The target is a bacterial Roadblock/LAMTOR2 domain-containing protein.

Target sequence: MVEGKPAQIVEVLRQLKQENPDVEALSVVSLDGLPIASLLPPDAEEDRVAAMSAAILALGERALDELKKGTLEQAYVKGEFGYVITTGIKNLAALMVVTNREAKLGMVMLTIKKGVEELSKLI

Starting minibinder sequence: MSERERREAEEAAKIFRKFFAAIINGEPADDEELFNEIVEFGVSPENARRIVKRARAFGELLKEMGPGTELLAELLAGKLVRAVMRFRQ

Predicted starting complex, target first:
């Protein structure tokens, strides 16, 4: 069922990266914590990145549930040298986007919005 | 969720928590045993291997983070249980 879709998903990720040079990595993970596709720098390990993303989402989901704030839409982590932003896709998966600190957040959010819309058609 | 599905989910959760505990404690964690248990829930061998690989990655992450990860371990086990329930036949 999903064999052909991973290649299409990777192609969407490539296009998003080309359109925004400040995006350094992208990953799509199921909300069950299973990796679907990624574009990572050479020194990153896909399973490790996916596990960290799943952990962030798990804690975010639990916090929202405890505080009665509903379904997780986005987790935003701001660091000294960049951003890690994870956005839900149809309550089935999430798109993780990693940027440098030079990224204009408004542009990153437009890139994310486009990515979520395109990926929604494939998952 | 049916009463049977709830019971099966609880059984799966115990399996993943046991697997995590072994990794966290530096004890041998048995991927083949976990694989066999997941297949017994009705998950295809291909998807069971994916779930085992993820379970090990979660266990290693928990070990690296050190003490105080009990809540996160529970939440990550829950994600694996949802994968099992979604992929079984």
């Amino acid at each position: 069922m999903v064999e052909g879709k991973p290649a299409q998903i990777v192609e969407v990720l490539r296009q998003l990266k080309q359109e925004n040079p400040d995006v350094e990595a992208l990953s799509v993970v199921s909300l069950d914590g299973l990796p679907i596709a990624s574009l990572l720098p050479p020194d990153a390990e896909e399973d490790r990145v996916a596990a960290m993303s799943a952990a962030i989402l798990a804690l975010g989901e639990r916090a929202l549930d405890e505080l009665k704030k509903g379904t997780l839409e986005q987790a935003y982590v701001k660091g000294e040298f960049g951003y890690v932003i994870t956005t839900g896709i149809k309550n089935l998966a999430a798109l993780m986007v990693v940027t440098n600190r030079e990224a204009k957040l408004g542009m990153v959010m437009l890139t994310i919005k486009k990515g979520v819309e395109e990926l929604s058609k494939l998952i | 969720m049916s009463e049977r599905e709830r019971r099966e989910a609880e059984e799966a959760a115990k399996i993943f928590r046991k697997f995590f505990a072994a990794i966290i404690n530096g004890e041998p964690a048995d991927d083949e045993e976990l694989f066999n248990e997941i297949v017994e829930f009705g998950v295809s061998p291909e998807n069971a291997r994916r779930i085992v690989k993820r379970a090990r990655a979660f266990g290693e992450l928990l070990k690296e983070m050190g003490p105080g990860t009990e809540l996160l371990a529970e939440l990550l086990a829950g994600k694996l249980v949802r994968a099992v329930m979604r992929f079984r036949q």

All structures and binding effects described here are computed predictions, not laboratory measurements.

Q: What does p.Lys53Arg do in the binder's third helix?

A: It is predicted to improve binding. Like lysine, arginine rests against the target's Asp47 and forms a salt bridge with it, and now binder Ala57 reaches that aspartate too. Arginine's broad, flat charged group may suit the carboxylate better and help the helix settle against it. This mutant becomes the best design so far.

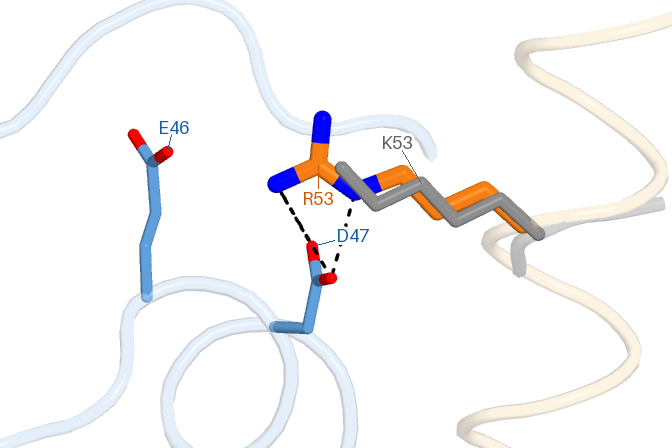
The p.Lys53Arg mutation, with the old side chain in gray, the new one in orange, and target Glu46 and Asp47 in blue. Only one of the repeated predictions is pictured each time, with dashes for its possible hydrogen bonds; some don't hold up in repeat predictions, and the text doesn't count them.

Q: With Arg53 in place, what follows from p.Ala83Val in the fourth helix?

A: The modelled interaction gets weaker. Both side chains touch target Asp32, but binder Arg50 loses a hydrogen bond to the backbone of target Pro35. The branched valine may need enough extra room to shift the binder. Ala83 stays.

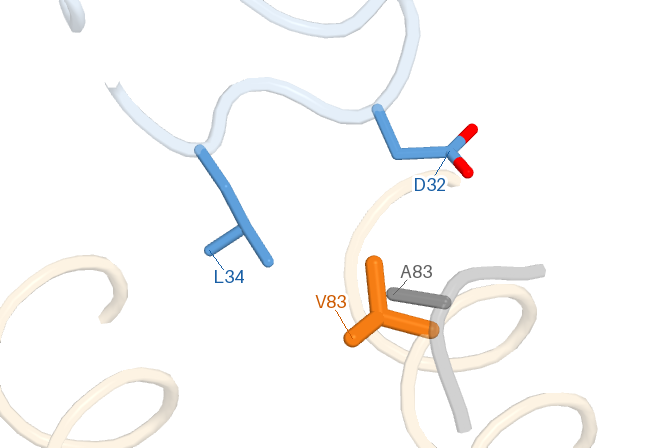
The p.Ala83Val mutation beside target Asp32 and Leu34.

Q: How does the binder respond to p.Arg53His?

A: Predicted binding is reduced. Arg53 pairs with target Asp47, whereas the histidine mutant cannot be placed reliably on the target. Histidine is shorter than lysine or arginine and mostly uncharged at neutral pH, so this position probably needs reach and a positive charge. Arg53 is kept.

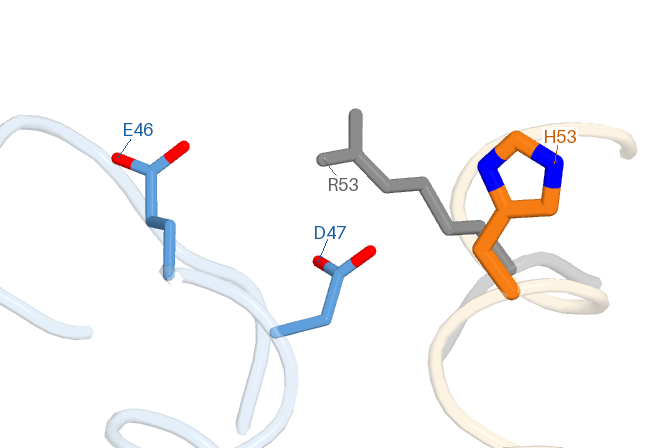
The p.Arg53His mutation near target Glu46 and Asp47.

Q: What happens with p.Leu61Ala, further along the third helix?

A: It is predicted to impair binding severely. Leucine lies against Ala51 and Met52, a nonpolar patch on a target helix. With alanine, no dependable bound arrangement emerges, plausibly because a methyl group is too small to cover that patch. The binder keeps Leu61.

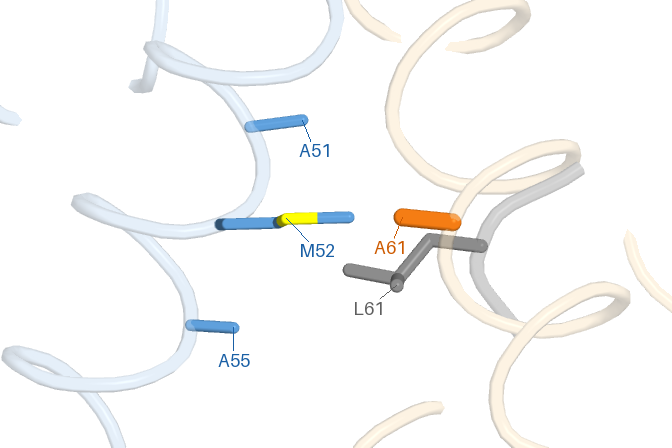
The p.Leu61Ala mutation with target Ala51, Met52 and Ala55.

Q: What about p.Arg54Lys, which exchanges one positive residue for another in the third helix?

A: The modelled interaction gets much weaker. Arg54 lies along target Gly33, Leu34 and Pro35, hydrogen bonds to the backbones of Gly33 and Asp47, and forms a salt bridge with Asp47. The lysine mutant's placement is too uncertain to read contacts from. Lysine retains the charge, but its compact amino tip may be unable to span those backbone groups. The mutation is dropped.

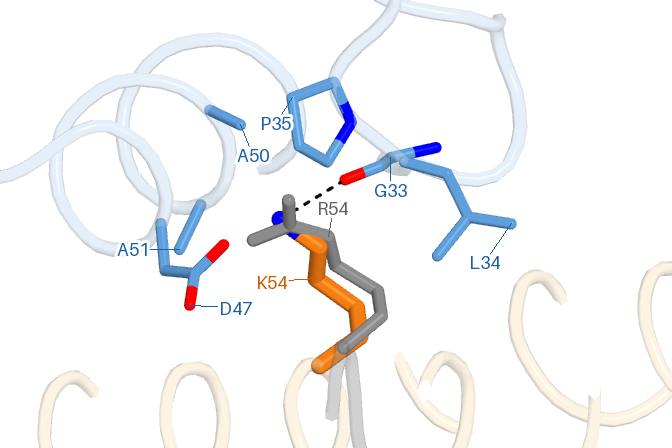
The p.Arg54Lys mutation among target Gly33, Leu34, Pro35 and Asp47.

Q: How does p.Ala57Lys fare, one helical turn away?

A: It is computed to be highly unfavorable. Ala57 sits against target Asp47, so a lysine might seem well placed for a salt bridge, yet the mutant has no convincing docked position. The likely problem is space, since a long side chain may not fit where a methyl group already meets the target. Ala57 remains.

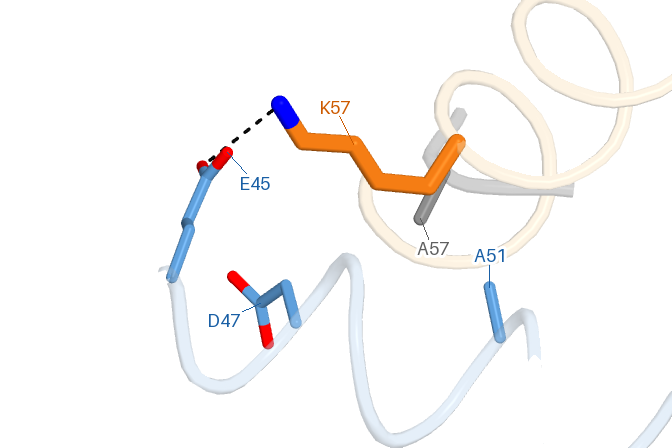
The p.Ala57Lys mutation with target Glu45, Asp47 and Ala51.

Q: What is the effect of p.Lys79Arg in the fourth helix?

A: It is predicted to impair binding. Arginine preserves lysine's salt bridge to target Glu61, its hydrogen bond to the Leu31 backbone and its contact with Ala58, but gives up the packing against Asp32 and Ala54. Elsewhere, binder Arg50 gains contact with target Leu34, while binder Arg54 loses its salt bridge to target Asp47. The slimmer lysine seems to fit this site better, and it is retained.

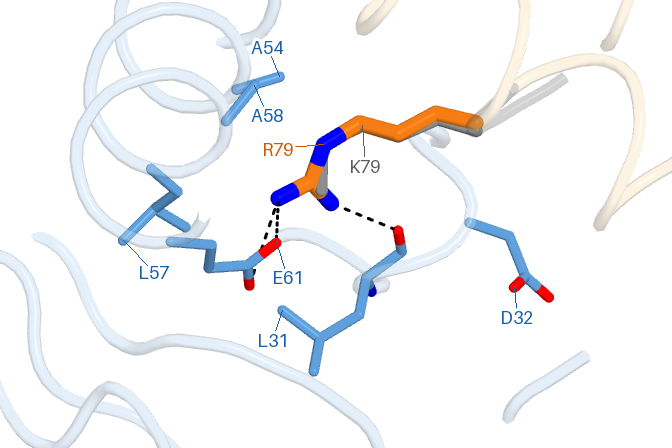
The p.Lys79Arg mutation among target Leu31, Asp32, Ala54, Ala58 and Glu61.

Q: And p.Leu75Val, in the same helix?

A: Predicted binding is greatly reduced. Leu75 nestles against target Ala58, Leu59 and Arg62, while the valine mutant yields no trustworthy model of the complex. Valine is also hydrophobic, but it is shorter and less suited to helices, and either property could matter here. Leu75 stays.

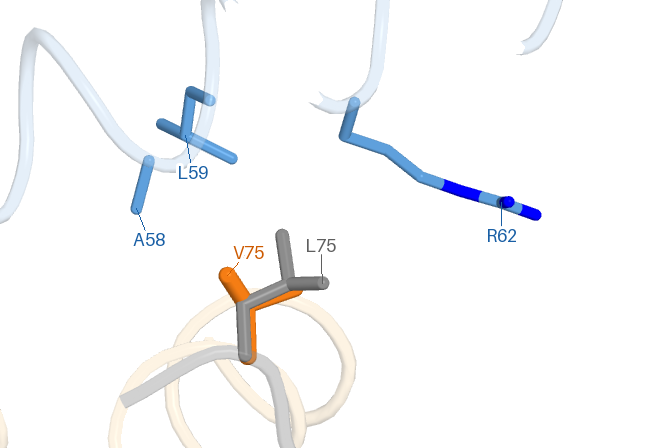
The p.Leu75Val mutation facing target Ala58, Leu59 and Arg62.

Q: Back in the third helix, what does p.Arg54Gln do?

A: The modelled interaction gets much stronger. Glutamine gives up the salt bridge to target Asp47 but keeps the hydrogen bonds to the Gly33 and Asp47 backbones, and it still lies along Gly33, Leu34 and Pro35. Binder Phe58 now reaches target Gly33 and binder Leu76 meets target Ala54, although binder Arg50 loses its hydrogen bond to the backbone of target Pro35.

Taken with the lysine result, this suggests that backbone hydrogen bonding matters more here than charge. A compact amide may supply it while letting neighboring side chains draw closer. The best design so far now carries Arg53 and Gln54.

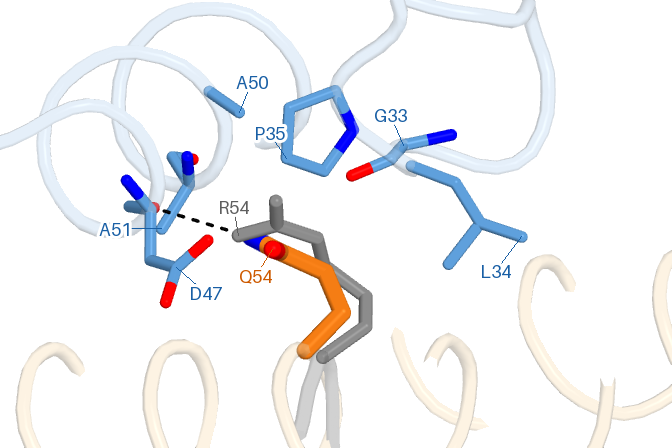
The p.Arg54Gln mutation among target Gly33, Leu34, Pro35 and Asp47.

Q: On this new background, what comes of p.Glu8Asp in the first helix?

A: Predicted binding is essentially unchanged. Neither acidic residue has a lasting contact with the target. Binder Arg82 gains a salt bridge to target Asp32 and binder Gln54 loses its hydrogen bond to the backbone of target Gly33, shifts that may offset each other. Glu8 is kept.

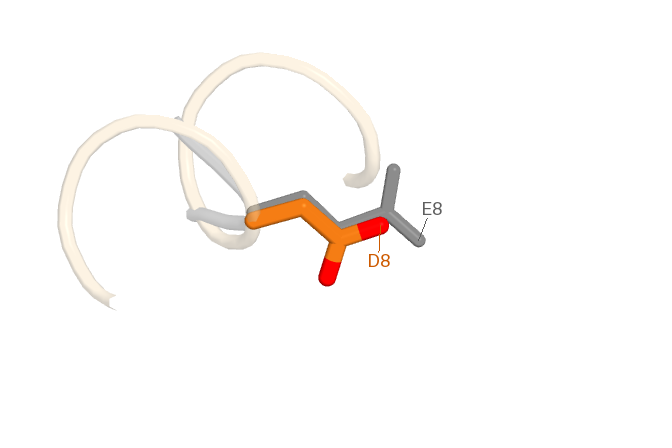
The p.Glu8Asp mutation, with no target residue close enough to show.

Q: What happens when p.Glu60Gln removes a charge from the third helix?

A: The change is computed to be about neutral. Neither glutamate nor glutamine consistently touches the target, so the charge appears to matter little, even on a helix that forms part of the interface. The mutation is not carried forward.

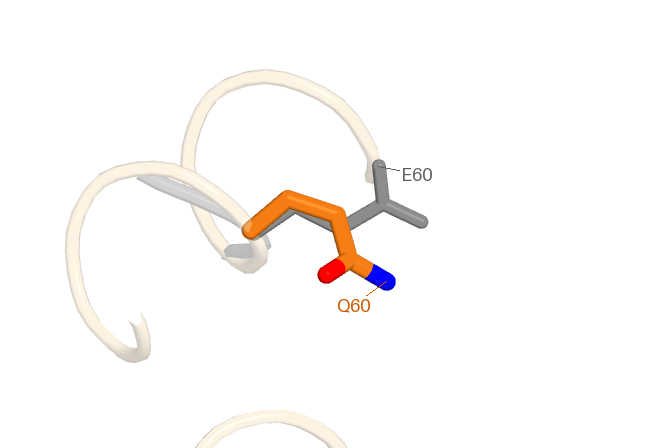
The p.Glu60Gln mutation, with no target residue near enough to draw.

Q: How does p.Ile38Val play out in the second helix?

A: The modelled interaction stays about as strong. This position makes no regular contact with the target in either form, and the binder seems to tolerate a slightly smaller hydrophobic side chain there. Ile38 remains.

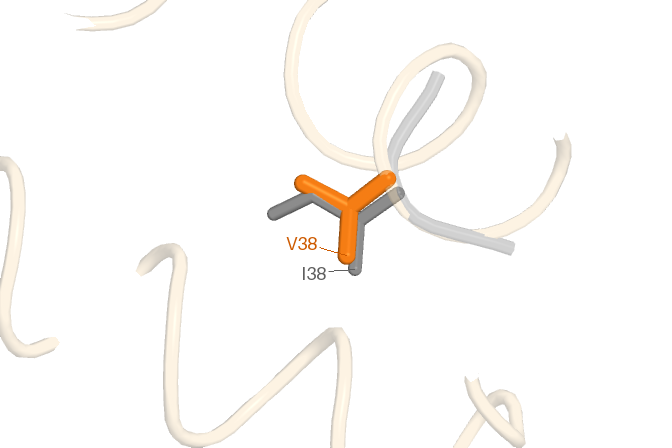
The p.Ile38Val mutation, with no target residue in drawing range.

Q: What does p.Leu61Arg bring to the third helix?

A: It is computed to be strongly unfavorable. Leucine's contacts with target Ala51 and Met52 disappear, and arginine instead lies against target Arg48, putting positive charges close together. Lost nonpolar packing, as suspected for alanine, is probably compounded by repulsion. Leu61 is retained.

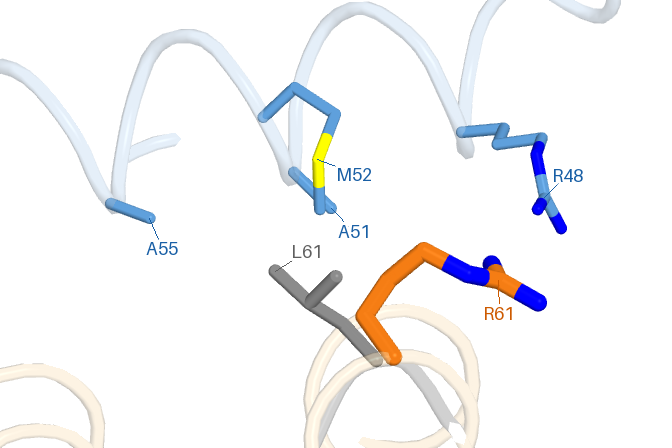
The p.Leu61Arg mutation with target Arg48, Ala51 and Met52.

Q: What is the result of p.Ala83Asn in the fourth helix?

A: Predicted binding is reduced. In place of alanine's packing against target Asp32, asparagine hydrogen bonds to that residue's backbone and touches target Leu34. Asp32 also gains a backbone hydrogen bond with binder Gln54 and salt bridges with binder Lys79 and Arg82.

However, Gln54 loses its packing against target Gly33 and Pro35 and its hydrogen bond to the Asp47 backbone. The new polar contacts apparently fail to make up for this. As with valine, a larger residue at binder position 83 seems to disturb contacts elsewhere, and alanine stays.

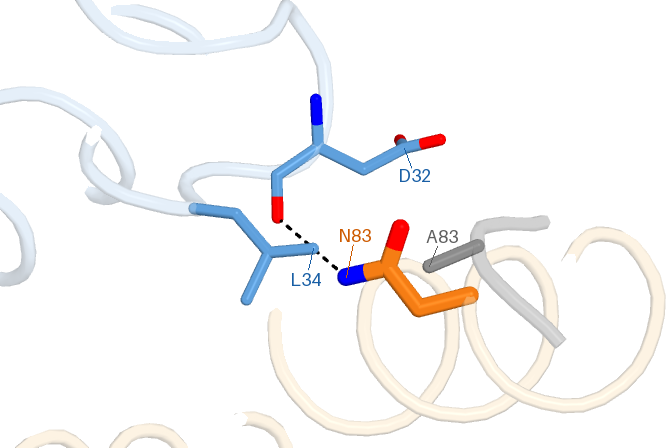
The p.Ala83Asn mutation beside target Asp32 and Leu34.

Q: What about p.Leu61Ile, which swaps leucine for its isomer?

A: Predicted binding is about the same. Leucine sits against target Ala51 and Met52, whereas isoleucine only grazes them and Arg48, so the contacts alone do not explain the tie. Given the alanine and arginine results, a nonpolar side chain of this size may be enough. The best design so far keeps leucine.

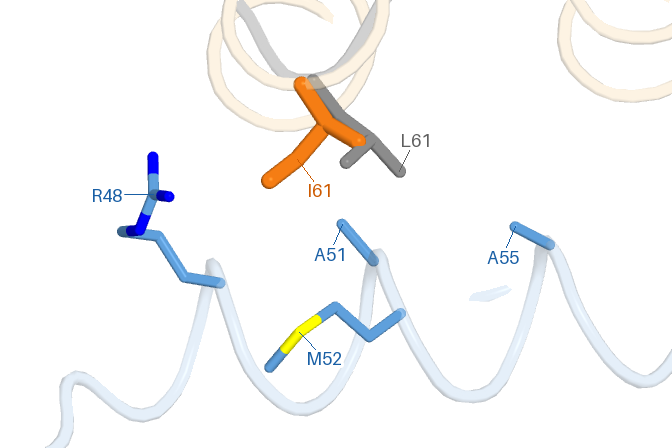
The p.Leu61Ile mutation with target Arg48, Ala51 and Met52.

Q: How does the binder respond to p.Arg82Ala in the fourth helix?

A: The modelled interaction holds steady. Arginine makes only glancing contact with target Asp32, and so does alanine. The salt bridge that Arg82 forms in some other mutants therefore looks dispensable. The mutation is not adopted.

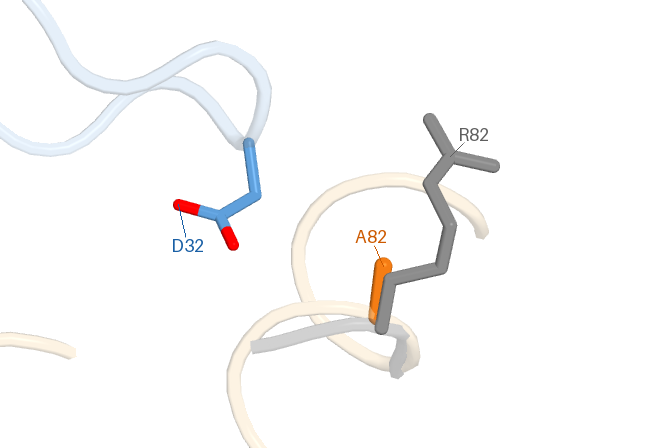
The p.Arg82Ala mutation near target Asp32.

Q: What follows from p.Ala21Leu in the first helix?

A: It is predicted to make little difference to binding. Neither residue holds a contact with the target. Binder Arg53 loses its salt bridge to target Asp47 at no evident cost, which hints that this pairing is not essential in the current design. Ala21 stays.

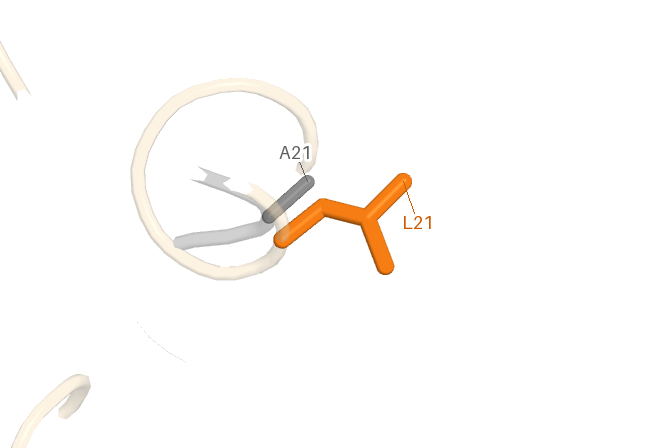
The p.Ala21Leu mutation, with no target residue close enough to appear.

Q: What does p.Leu76Tyr do in the fourth helix?

A: Predicted binding is sharply reduced. Tyrosine keeps leucine's contact with target Ala54 and adds Ala51, while binder Ile51 gains contact with target Leu34. But binder Gln54 loses its hydrogen bond to the backbone of target Gly33 and its packing against Pro35, and binder Phe58 also parts from Gly33. The bulky ring probably wedges these side chains away from the target loop. Leu76 is kept.

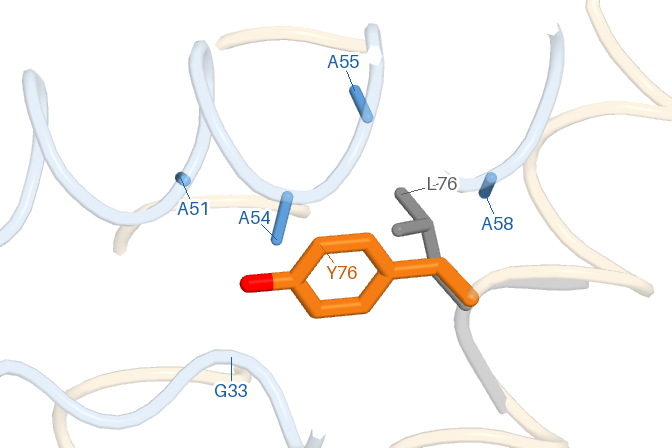
The p.Leu76Tyr mutation with target Gly33, Ala51 and Ala54.

The best design overall combines p.Lys53Arg and p.Arg54Gln. Its predicted binding is greatly improved over the starting design, and its interface is modelled with confidence.

Final sequence: MSERERREAEEAAKIFRKFFAAIINGEPADDEELFNEIVEFGVSPENARRIVRQARAFGELLKEMGPGTELLAELLAGKLVRAVMRFRQ

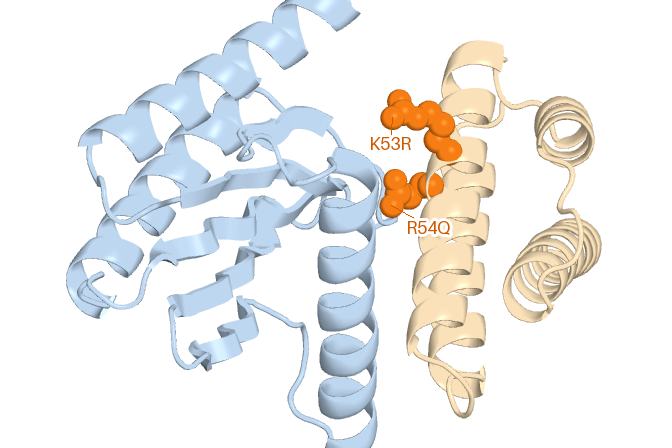
The final complex, with the target in pale blue, the binder in pale orange, and the side chains changed by p.Lys53Arg and p.Arg54Gln as orange spheres.

The predictions favor a binder whose third and fourth helices cover the target's largely nonpolar helical face and the loop from Leu31 to Pro35. Binder Phe58, Leu61, Leu72, Leu75 and Leu76 cover the face around target Ala51, Met52, Ala54, Ala55, Ala58 and Leu59, while binder Phe87 rests on target Leu34. Leucine-sized hydrophobic side chains are preferred at binder positions 61, 75 and 76, with isoleucine tolerated at 61.

At binder position 54, the models favor glutamine, which hydrogen bonds to the target backbone at Gly33 and Asp47. Complementary charges surround this core: binder Arg53 pairs with target Asp47, and binder Lys79 with target Glu61. Binder Glu64 and Arg86 pair with target Arg48 and Asp32 respectively, though they, like Phe58, Leu72 and Phe87, are untested by mutation. Alanine is the best residue tried at binder positions 57 and 83, where space appears tight.

The predictions argue against shrinking binder Leu61 or Leu75, putting a positive charge at 61, or adding bulk at 57, 76 or 83. They also disfavor histidine at 53 and treating lysine and arginine as interchangeable, since arginine does better at 53 and 54 and lysine at 79. Extra contacts do not appear worth having when they pull binder Gln54 out of its fit against the target loop.